Client: This site on dual specificity protein phosphatase 23 mixes exposed hydrophobic side chains with acidic ones and some lysines. How does a binder cover the oily surface while accommodating the charges beside it?

The target sequence is: MSKPGNLWRKVHGKIAKKPTNFSWLIDDKLAGSGMPTSVSEIDWIIKQGVRSIVTMTEDSLPEQWVKDVKYLHVPTEDFSAPDMQQIDEAVEFIQTRIVNNEPVMVHCAAGIGRTGTILACYLVKYHKISAKDAIQKVRKERPGSIQSESQEIAIGLYYKFLKK

The starting minibinder, of 91 residues, is: MRRVIFLIVRIFKLLRRIFRRGRAAFRRFNRSLRRLQRLVEAFDPSEREEARKERRLERLERRVRRILARSDGDFAAAEEAYEELLEILAA

This is the structural model for those sequences.
């Protein structure tokens, strides 16, 4: 393996100490992010005010990293979306945490595809906008979000799911 | 409507699993997704239509599961099942 690449990543982690692509969709309430790669990055996330984490990657974060936050794991294949029950569970978790003043960060690997899908679904349910408008809003605030048509289709199906 | 949407999602995911087995089939499937997206956006059945679509979707899911259980890559059967899914959404 490339030792220069590993050294650069290690040095970057110590200096930046934050996960890639971290940003708030809703200031001080709901954020998206790439995968945290160290305890230092978790500490940085908590310092930003995050108190709750939703993990979208197939594997959860190490238990010790998340012992002091409210935590939900929604394992989802890359470039795909969870089923309607999983999406609704994640959206309800987000809303419950927000109304209890426990800001939420949703993450996947890069922080844009699977993360963007859940963020858009939250807007569909709790900001009461169309799937198209939710996608556009998330992409405006977090460029590149929602990376596949499968993810867009899931958001549209979630909109229809909620109409009953 | 919730049951109909559950079935659509389940069938979609099963079909995706089948099509991923073949490069050409998966490429064709991915190229069709814009059409599926438009049909989902327009999808607004009456209660009567929901009941008929639910029964069709239940039969379709069983058919897709049989195709998935095979290891021989019957992409033609999967494509026929996908077209029926689109027809259910369109009607």
């Amino acid at each position: 393996m490339s030792k220069p690449g590993n050294l650069w990543r290690k040095v970057h982690g110590k200096i930046a100490k934050k996960p890639t692509n971290f940003s708030w969709l809703i200031d001080d309430k709901l954020a998206g992010s790439g995968m945290p790669t160290s305890v230092s990055e978790i500490d940085w996330i908590i310092k930003q005010g995050v108190r709750s984490i939703v993990t979208m990657t197939e594997d959860s974060l190490p238990e010790q990293w998340v012992k002091d936050v409210k935590y939900l794991h929604v394992p989802t294949e890359d470039f795909s979306a969870p089923d309607m029950q999983q999406i609704d569970e994640a959206v309800e978790f987000i809303q419950t945490r927000i109304v209890n003043n426990e800001p939420v960060m949703v993450h996947c690997a890069a922080g844009i595809g699977r993360t963007g899908t859940i963020l858009a679904c939250y807007l569909v349910k709790y900001h009461k906008i169309s799937a198209k408008d939710a996608i556009q809003k998330v992409r405006k605030e977090r460029p590149g979000s929602i990376q596949s048509e499968s993810q867009e289709i899931a958001i549209g199906l979630y909109y229809k799911f909620l109409k009953k | 409507m919730r049951r109909v949407i559950f079935l659509i999602v389940r069938i979609f995911k099963l079909l995706r699993r089948i099509f991923r087995r073949g490069r050409a089939a998966f490429r064709r499937f991915n190229r069709s997704l814009r059409r599926l997206q438009r049909l989902v956006e327009a999808f607004d059945p009456s209660e009567r239509e929901e009941a008929r679509k639910e029964r069709r979707l239940e039969r379709l899911e069983r058919r897709v599961r049989r195709i998935l259980a095979r290891s021989d890559g019957d992409f033609a059967a999967a494509e026929e099942a996908y077209e029926e899914l689109l027809e259910i959404l369109a009607a």

Consultant: Nothing here is measured; the structures and all effects on binding are computed predictions. The binder's first helix lays I5, F6, I8 and V9 over a patch formed by target M84, L157 and F161, while R16 and R20 pair with target E77. Its second helix sets L33, L36, Q37 and V40 along the target helix running through E149 to L157.

Client: Should R20Y be considered a downgrade from the starting design?

Consultant: Yes, a predicted downgrade, so the start remains the current lead. Binder R20 forms a salt bridge with target E77, whereas tyrosine finds no lasting partner. Binder Q37 also stops packing against target E152. The cost could come from the added ring as much as from the missing charge.

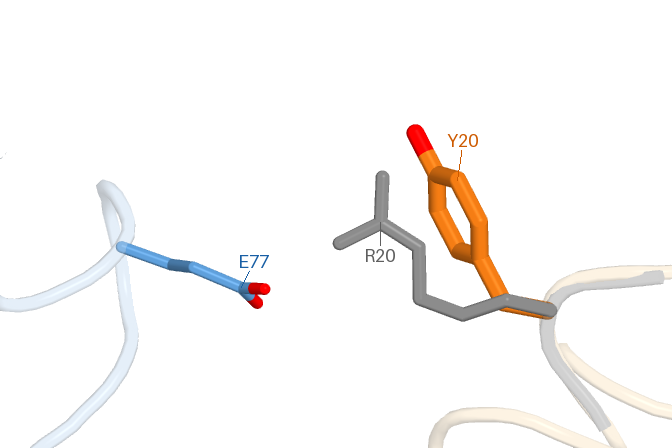
R20Y beside target E77, with the old side chain gray, the new one orange and target residues blue. Throughout, dashed lines are the polar contacts of just the one model drawn; the text goes by what most predictions agree on, which may be fewer bonds.

Client: Is I5W an improvement or a regression?

Consultant: A large predicted regression. Binder I5 nestles among target M84, L157, K160 and F161, and with tryptophan there the mutant has no reliable bound arrangement. The indole is probably too bulky for the space isoleucine fills.

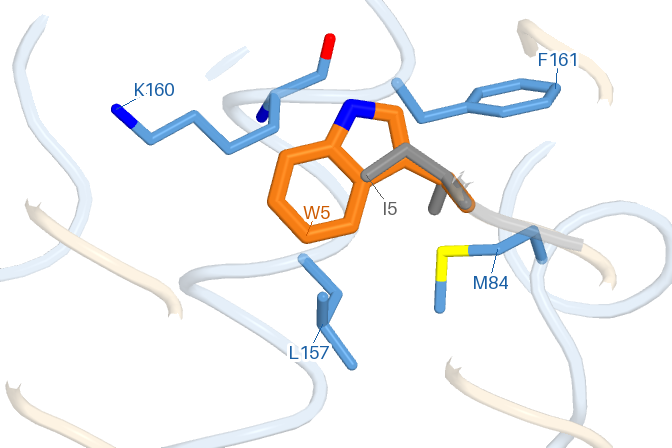
I5W laid onto the earlier design's pose, with target M84, L157, K160 and F161.

Client: Does Q37R retain, exceed or fall short of the current lead's binding?

Consultant: It is predicted to exceed it by far, and becomes the current lead. Binder Q37 hydrogen-bonds to target E152. Arginine keeps the packing against target E152 and I153 and forms salt bridges with E149 and E152, although binder V9 slips off target L157. A long, positive side chain seems well suited to crossing the isoleucine and reaching the glutamates.

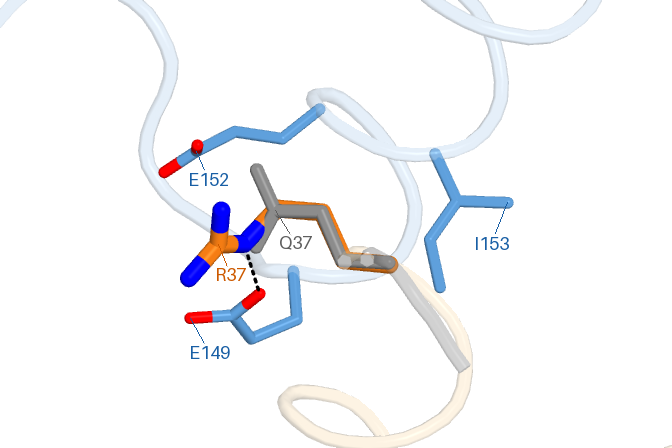
Q37R with target E149, E152 and I153.

Client: If F12N/F43E were made, would binding suffer?

Consultant: Yes, predicted binding suffers badly. In the current lead, binder F12 on the first helix rests against target S150, and binder F43, in a loop, makes a backbone hydrogen bond to target K160. With both rings replaced by polar groups, the binder cannot be placed with confidence. Neither mutation can be blamed individually.

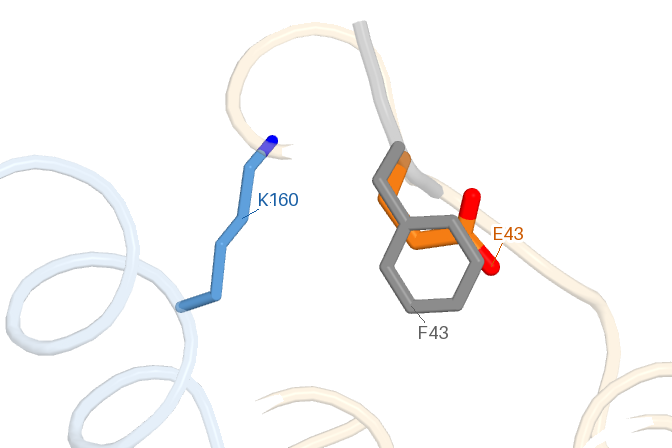
F43E laid onto the earlier design's pose, near target K160.

Client: Can you tell me whether R37A improves or worsens binding?

Consultant: It worsens predicted binding, so R37 stays. Alanine still touches target I153 but cannot reach E149 or E152, and binder F6 loses contact with target M84. This supports the idea that position 37 benefits from a polar end that meets the acids.

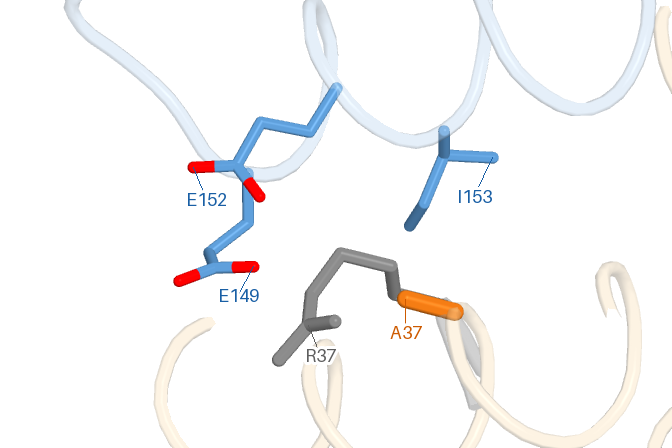
R37A with target E149, E152 and I153.

Client: In the model, does R37Y/V40L tighten or loosen the complex?

Consultant: It loosens the modelled complex greatly, leaving no trustworthy pose. Tyrosine removes the charge that pairs with target E149 and E152, while leucine lengthens binder V40, which lies against target G156 and L157. Lost pairing and crowding are both plausible, but this mutant cannot separate them.

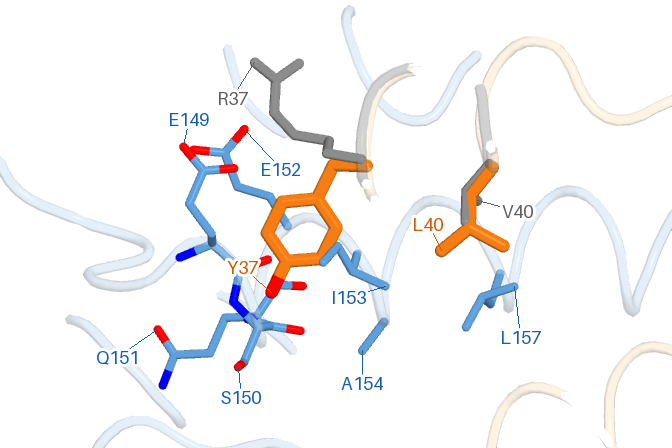
R37Y/V40L laid onto the earlier design's pose, with target residues including E149, E152, I153 and L157.

Client: Is V40I/F43D a downgrade from the current lead?

Consultant: Yes, a severe one in the prediction. It adds a carbon where binder V40 meets target G156 and L157, and puts an acid at the loop position whose backbone bonds to target K160. No dependable docking emerges. Like F12N/F43E, it makes binder position 43 acidic, which raises suspicion without isolating a cause.

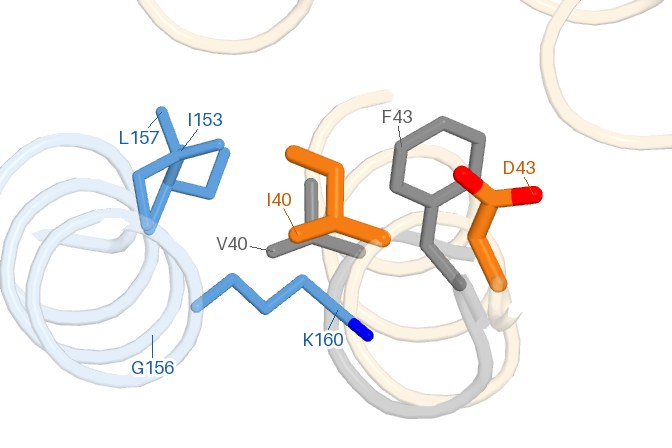
V40I/F43D with target I153, G156, L157 and K160.

Client: In terms of binding, is F6I an improvement or a regression?

Consultant: A predicted improvement, and it is carried forward. Binder F6 contacts target M84, Q85 and F161, while isoleucine keeps only F161. Binder V9 regains target L157, and binder M1 stops packing against target K164. The smaller side chain may let the first helix settle better, though the contacts alone do not explain the gain.

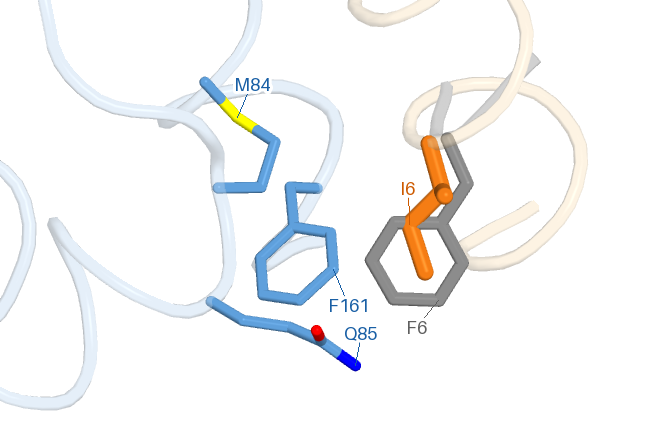
F6I with target M84, Q85 and F161.

Client: Does V9D/A42L match, exceed or fall short of the current lead?

Consultant: It exceeds it in predicted binding, and both mutations are kept. At binder position 9, aspartate stays against target M84 and L157 but gives up valine's contact with D83. Binder K13 gains a hydrogen bond to the backbone of target P82. Position 42, on the binder's second helix, only grazes target K160 as either alanine or leucine. An acid beside hydrophobic residues is no obvious asset, and which mutation helps is unresolved.

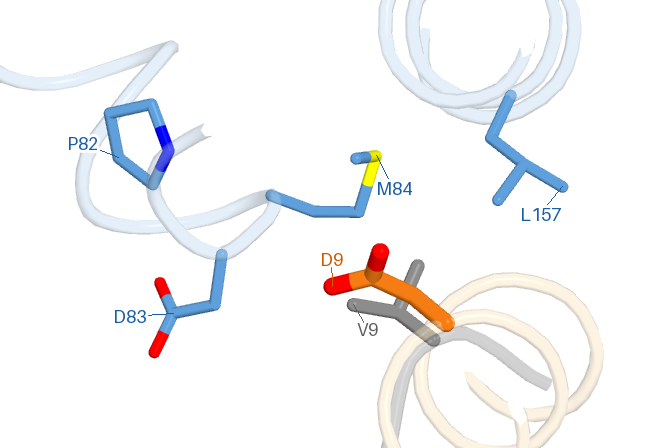
V9D with target P82, D83, M84 and L157.

Client: Would binding suffer with F12L?

Consultant: No, it is expected to hold steady, and the current lead keeps F12. The binder's ring lies against target S150 and I153, whereas leucine only brushes I153 and L157. That ring packing appears dispensable, at least with a hydrophobic replacement.

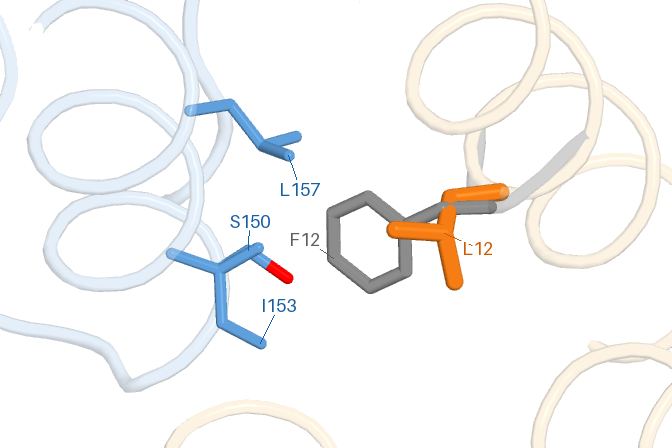
F12L with target S150, I153 and L157.

Client: Does R20N improve or worsen binding?

Consultant: Neither; it looks neutral in the prediction and is not adopted. Asparagine hardly reaches target E77, giving up arginine's packing and salt bridge. Losing that bridge therefore seems insufficient to explain R20Y. Tyrosine itself may be the trouble, although the two mutants come from different leads.

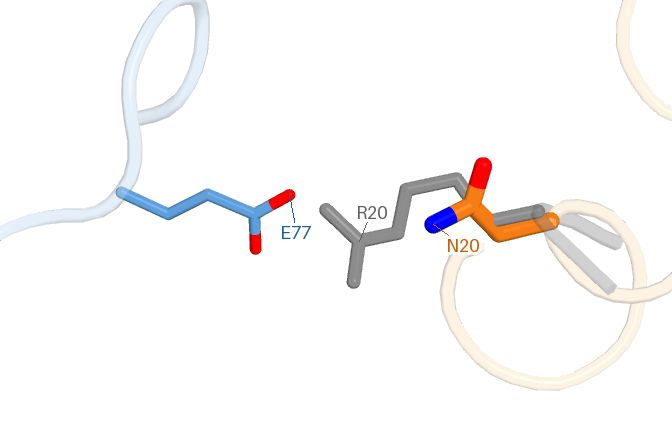
R20N beside target E77.

Client: Does M1Q/V40W tighten or loosen the modelled complex?

Consultant: It loosens the modelled complex sharply. Binder position 1 is marginal either way, skimming target K164. Tryptophan at 40 keeps valine's contacts with target G156 and L157, hydrogen-bonds to the G156 backbone, and adds packing and a backbone hydrogen bond with K160. However, binder I8 loses target L157. The large ring may prop the first helix away, so added local contacts need not mean a better fit.

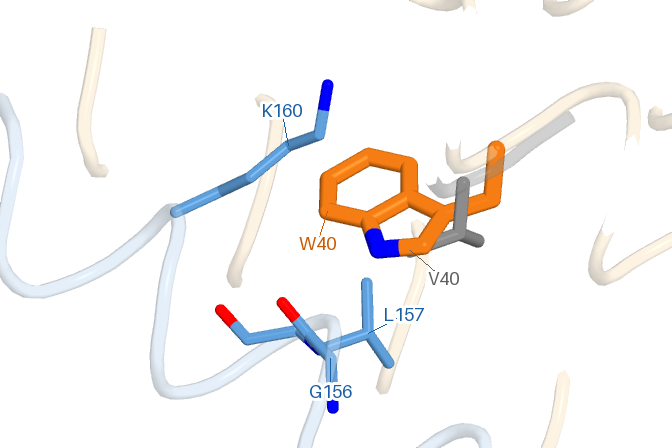
V40W with target G156, L157 and K160.

Client: Should R37N/V40I count as a downgrade?

Consultant: No, it is predicted to be essentially a lateral move, and the current lead stands. Binder N37 trades the salt bridges for a hydrogen bond to target E149 and still touches I153. Binder I40 keeps target L157 and exchanges G156 for I153. A neutral polar contact may suffice, or isoleucine may offset a loss. Its tolerance here also points toward F43D as the likelier problem in V40I/F43D.

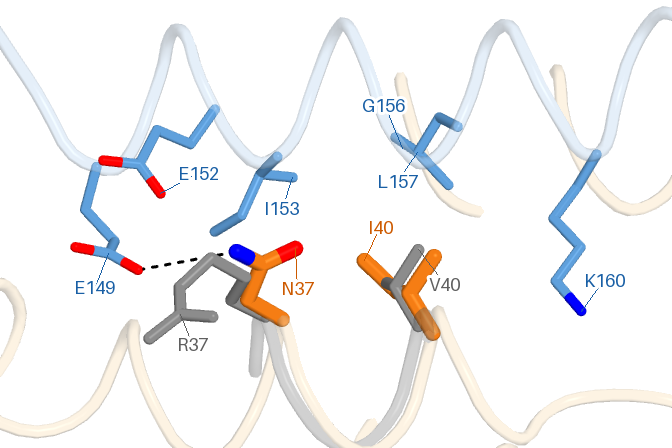
R37N/V40I with target E149, E152, I153, G156, L157 and K160.

Client: Is R2S/D9R an improvement or a regression?

Consultant: A predicted regression. Binder position 2, on the first helix, touches target F161 either way. Arginine at 9 keeps target M84 and L157, and adds packing on A81 and D83, hydrogen bonds to the A81 and P82 backbone, and a salt bridge with D83. Binder K13 switches from target P82 to D83, and binder I6 picks up target Q85. These richer contacts do not explain the decline, which could stem from either mutation.

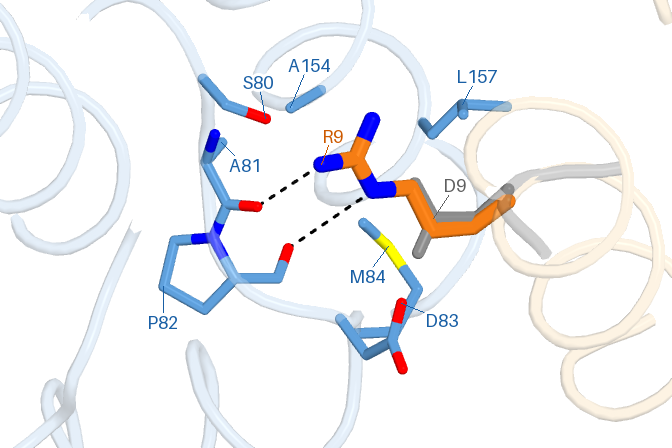
D9R with target residues including A81, P82, D83, M84 and L157.

Client: Does R34Y retain, exceed or fall short of the current lead's binding?

Consultant: It retains it in the prediction, so the current lead is unchanged. Binder R34, on the second helix, packs and forms a salt bridge with target E149, which tyrosine scarcely touches. Binder R37 gains packing against that glutamate, perhaps compensating.

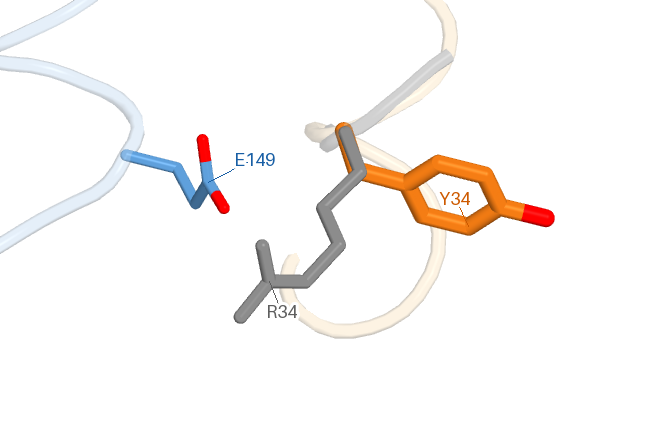
R34Y beside target E149.

Client: Which design is best overall?

Consultant: The one carrying F6I/V9D/Q37R/A42L, which is predicted to bind far better than the start and has a confidently modelled interface.

Its sequence is: MRRVIILIDRIFKLLRRIFRRGRAAFRRFNRSLRRLRRLVELFDPSEREEARKERRLERLERRVRRILARSDGDFAAAEEAYEELLEILAA

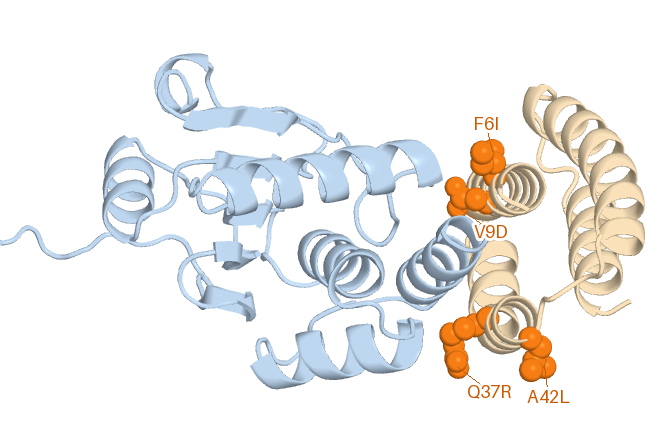
The whole final complex, with the target pale blue, the binder pale orange and side chains that differ from the start as orange spheres.

Client: What does this target want from a binder?

Consultant: The predictions favor moderately sized hydrophobic side chains at the center. Binder I5, I6 and I8 cover the patch of target M84, L157 and F161, while binder L33 and L36 cover target I153, and binder V40 fits against target G156 and L157. Beside that core, they favor arginine at binder 37, reaching target E149 and E152, with asparagine comparable when paired with I40. Binder D9 and L42 are supported only as a pair.

The edges look more forgiving, since the binder tolerates leucine at 12, asparagine at 20 and tyrosine at 34. The predictions disfavor tryptophan at 5, tyrosine at 20 and alanine at 37. On the weaker evidence of double mutants, they also discourage leucine or tryptophan at 40, and an acid in place of binder F43, whose backbone holds target K160.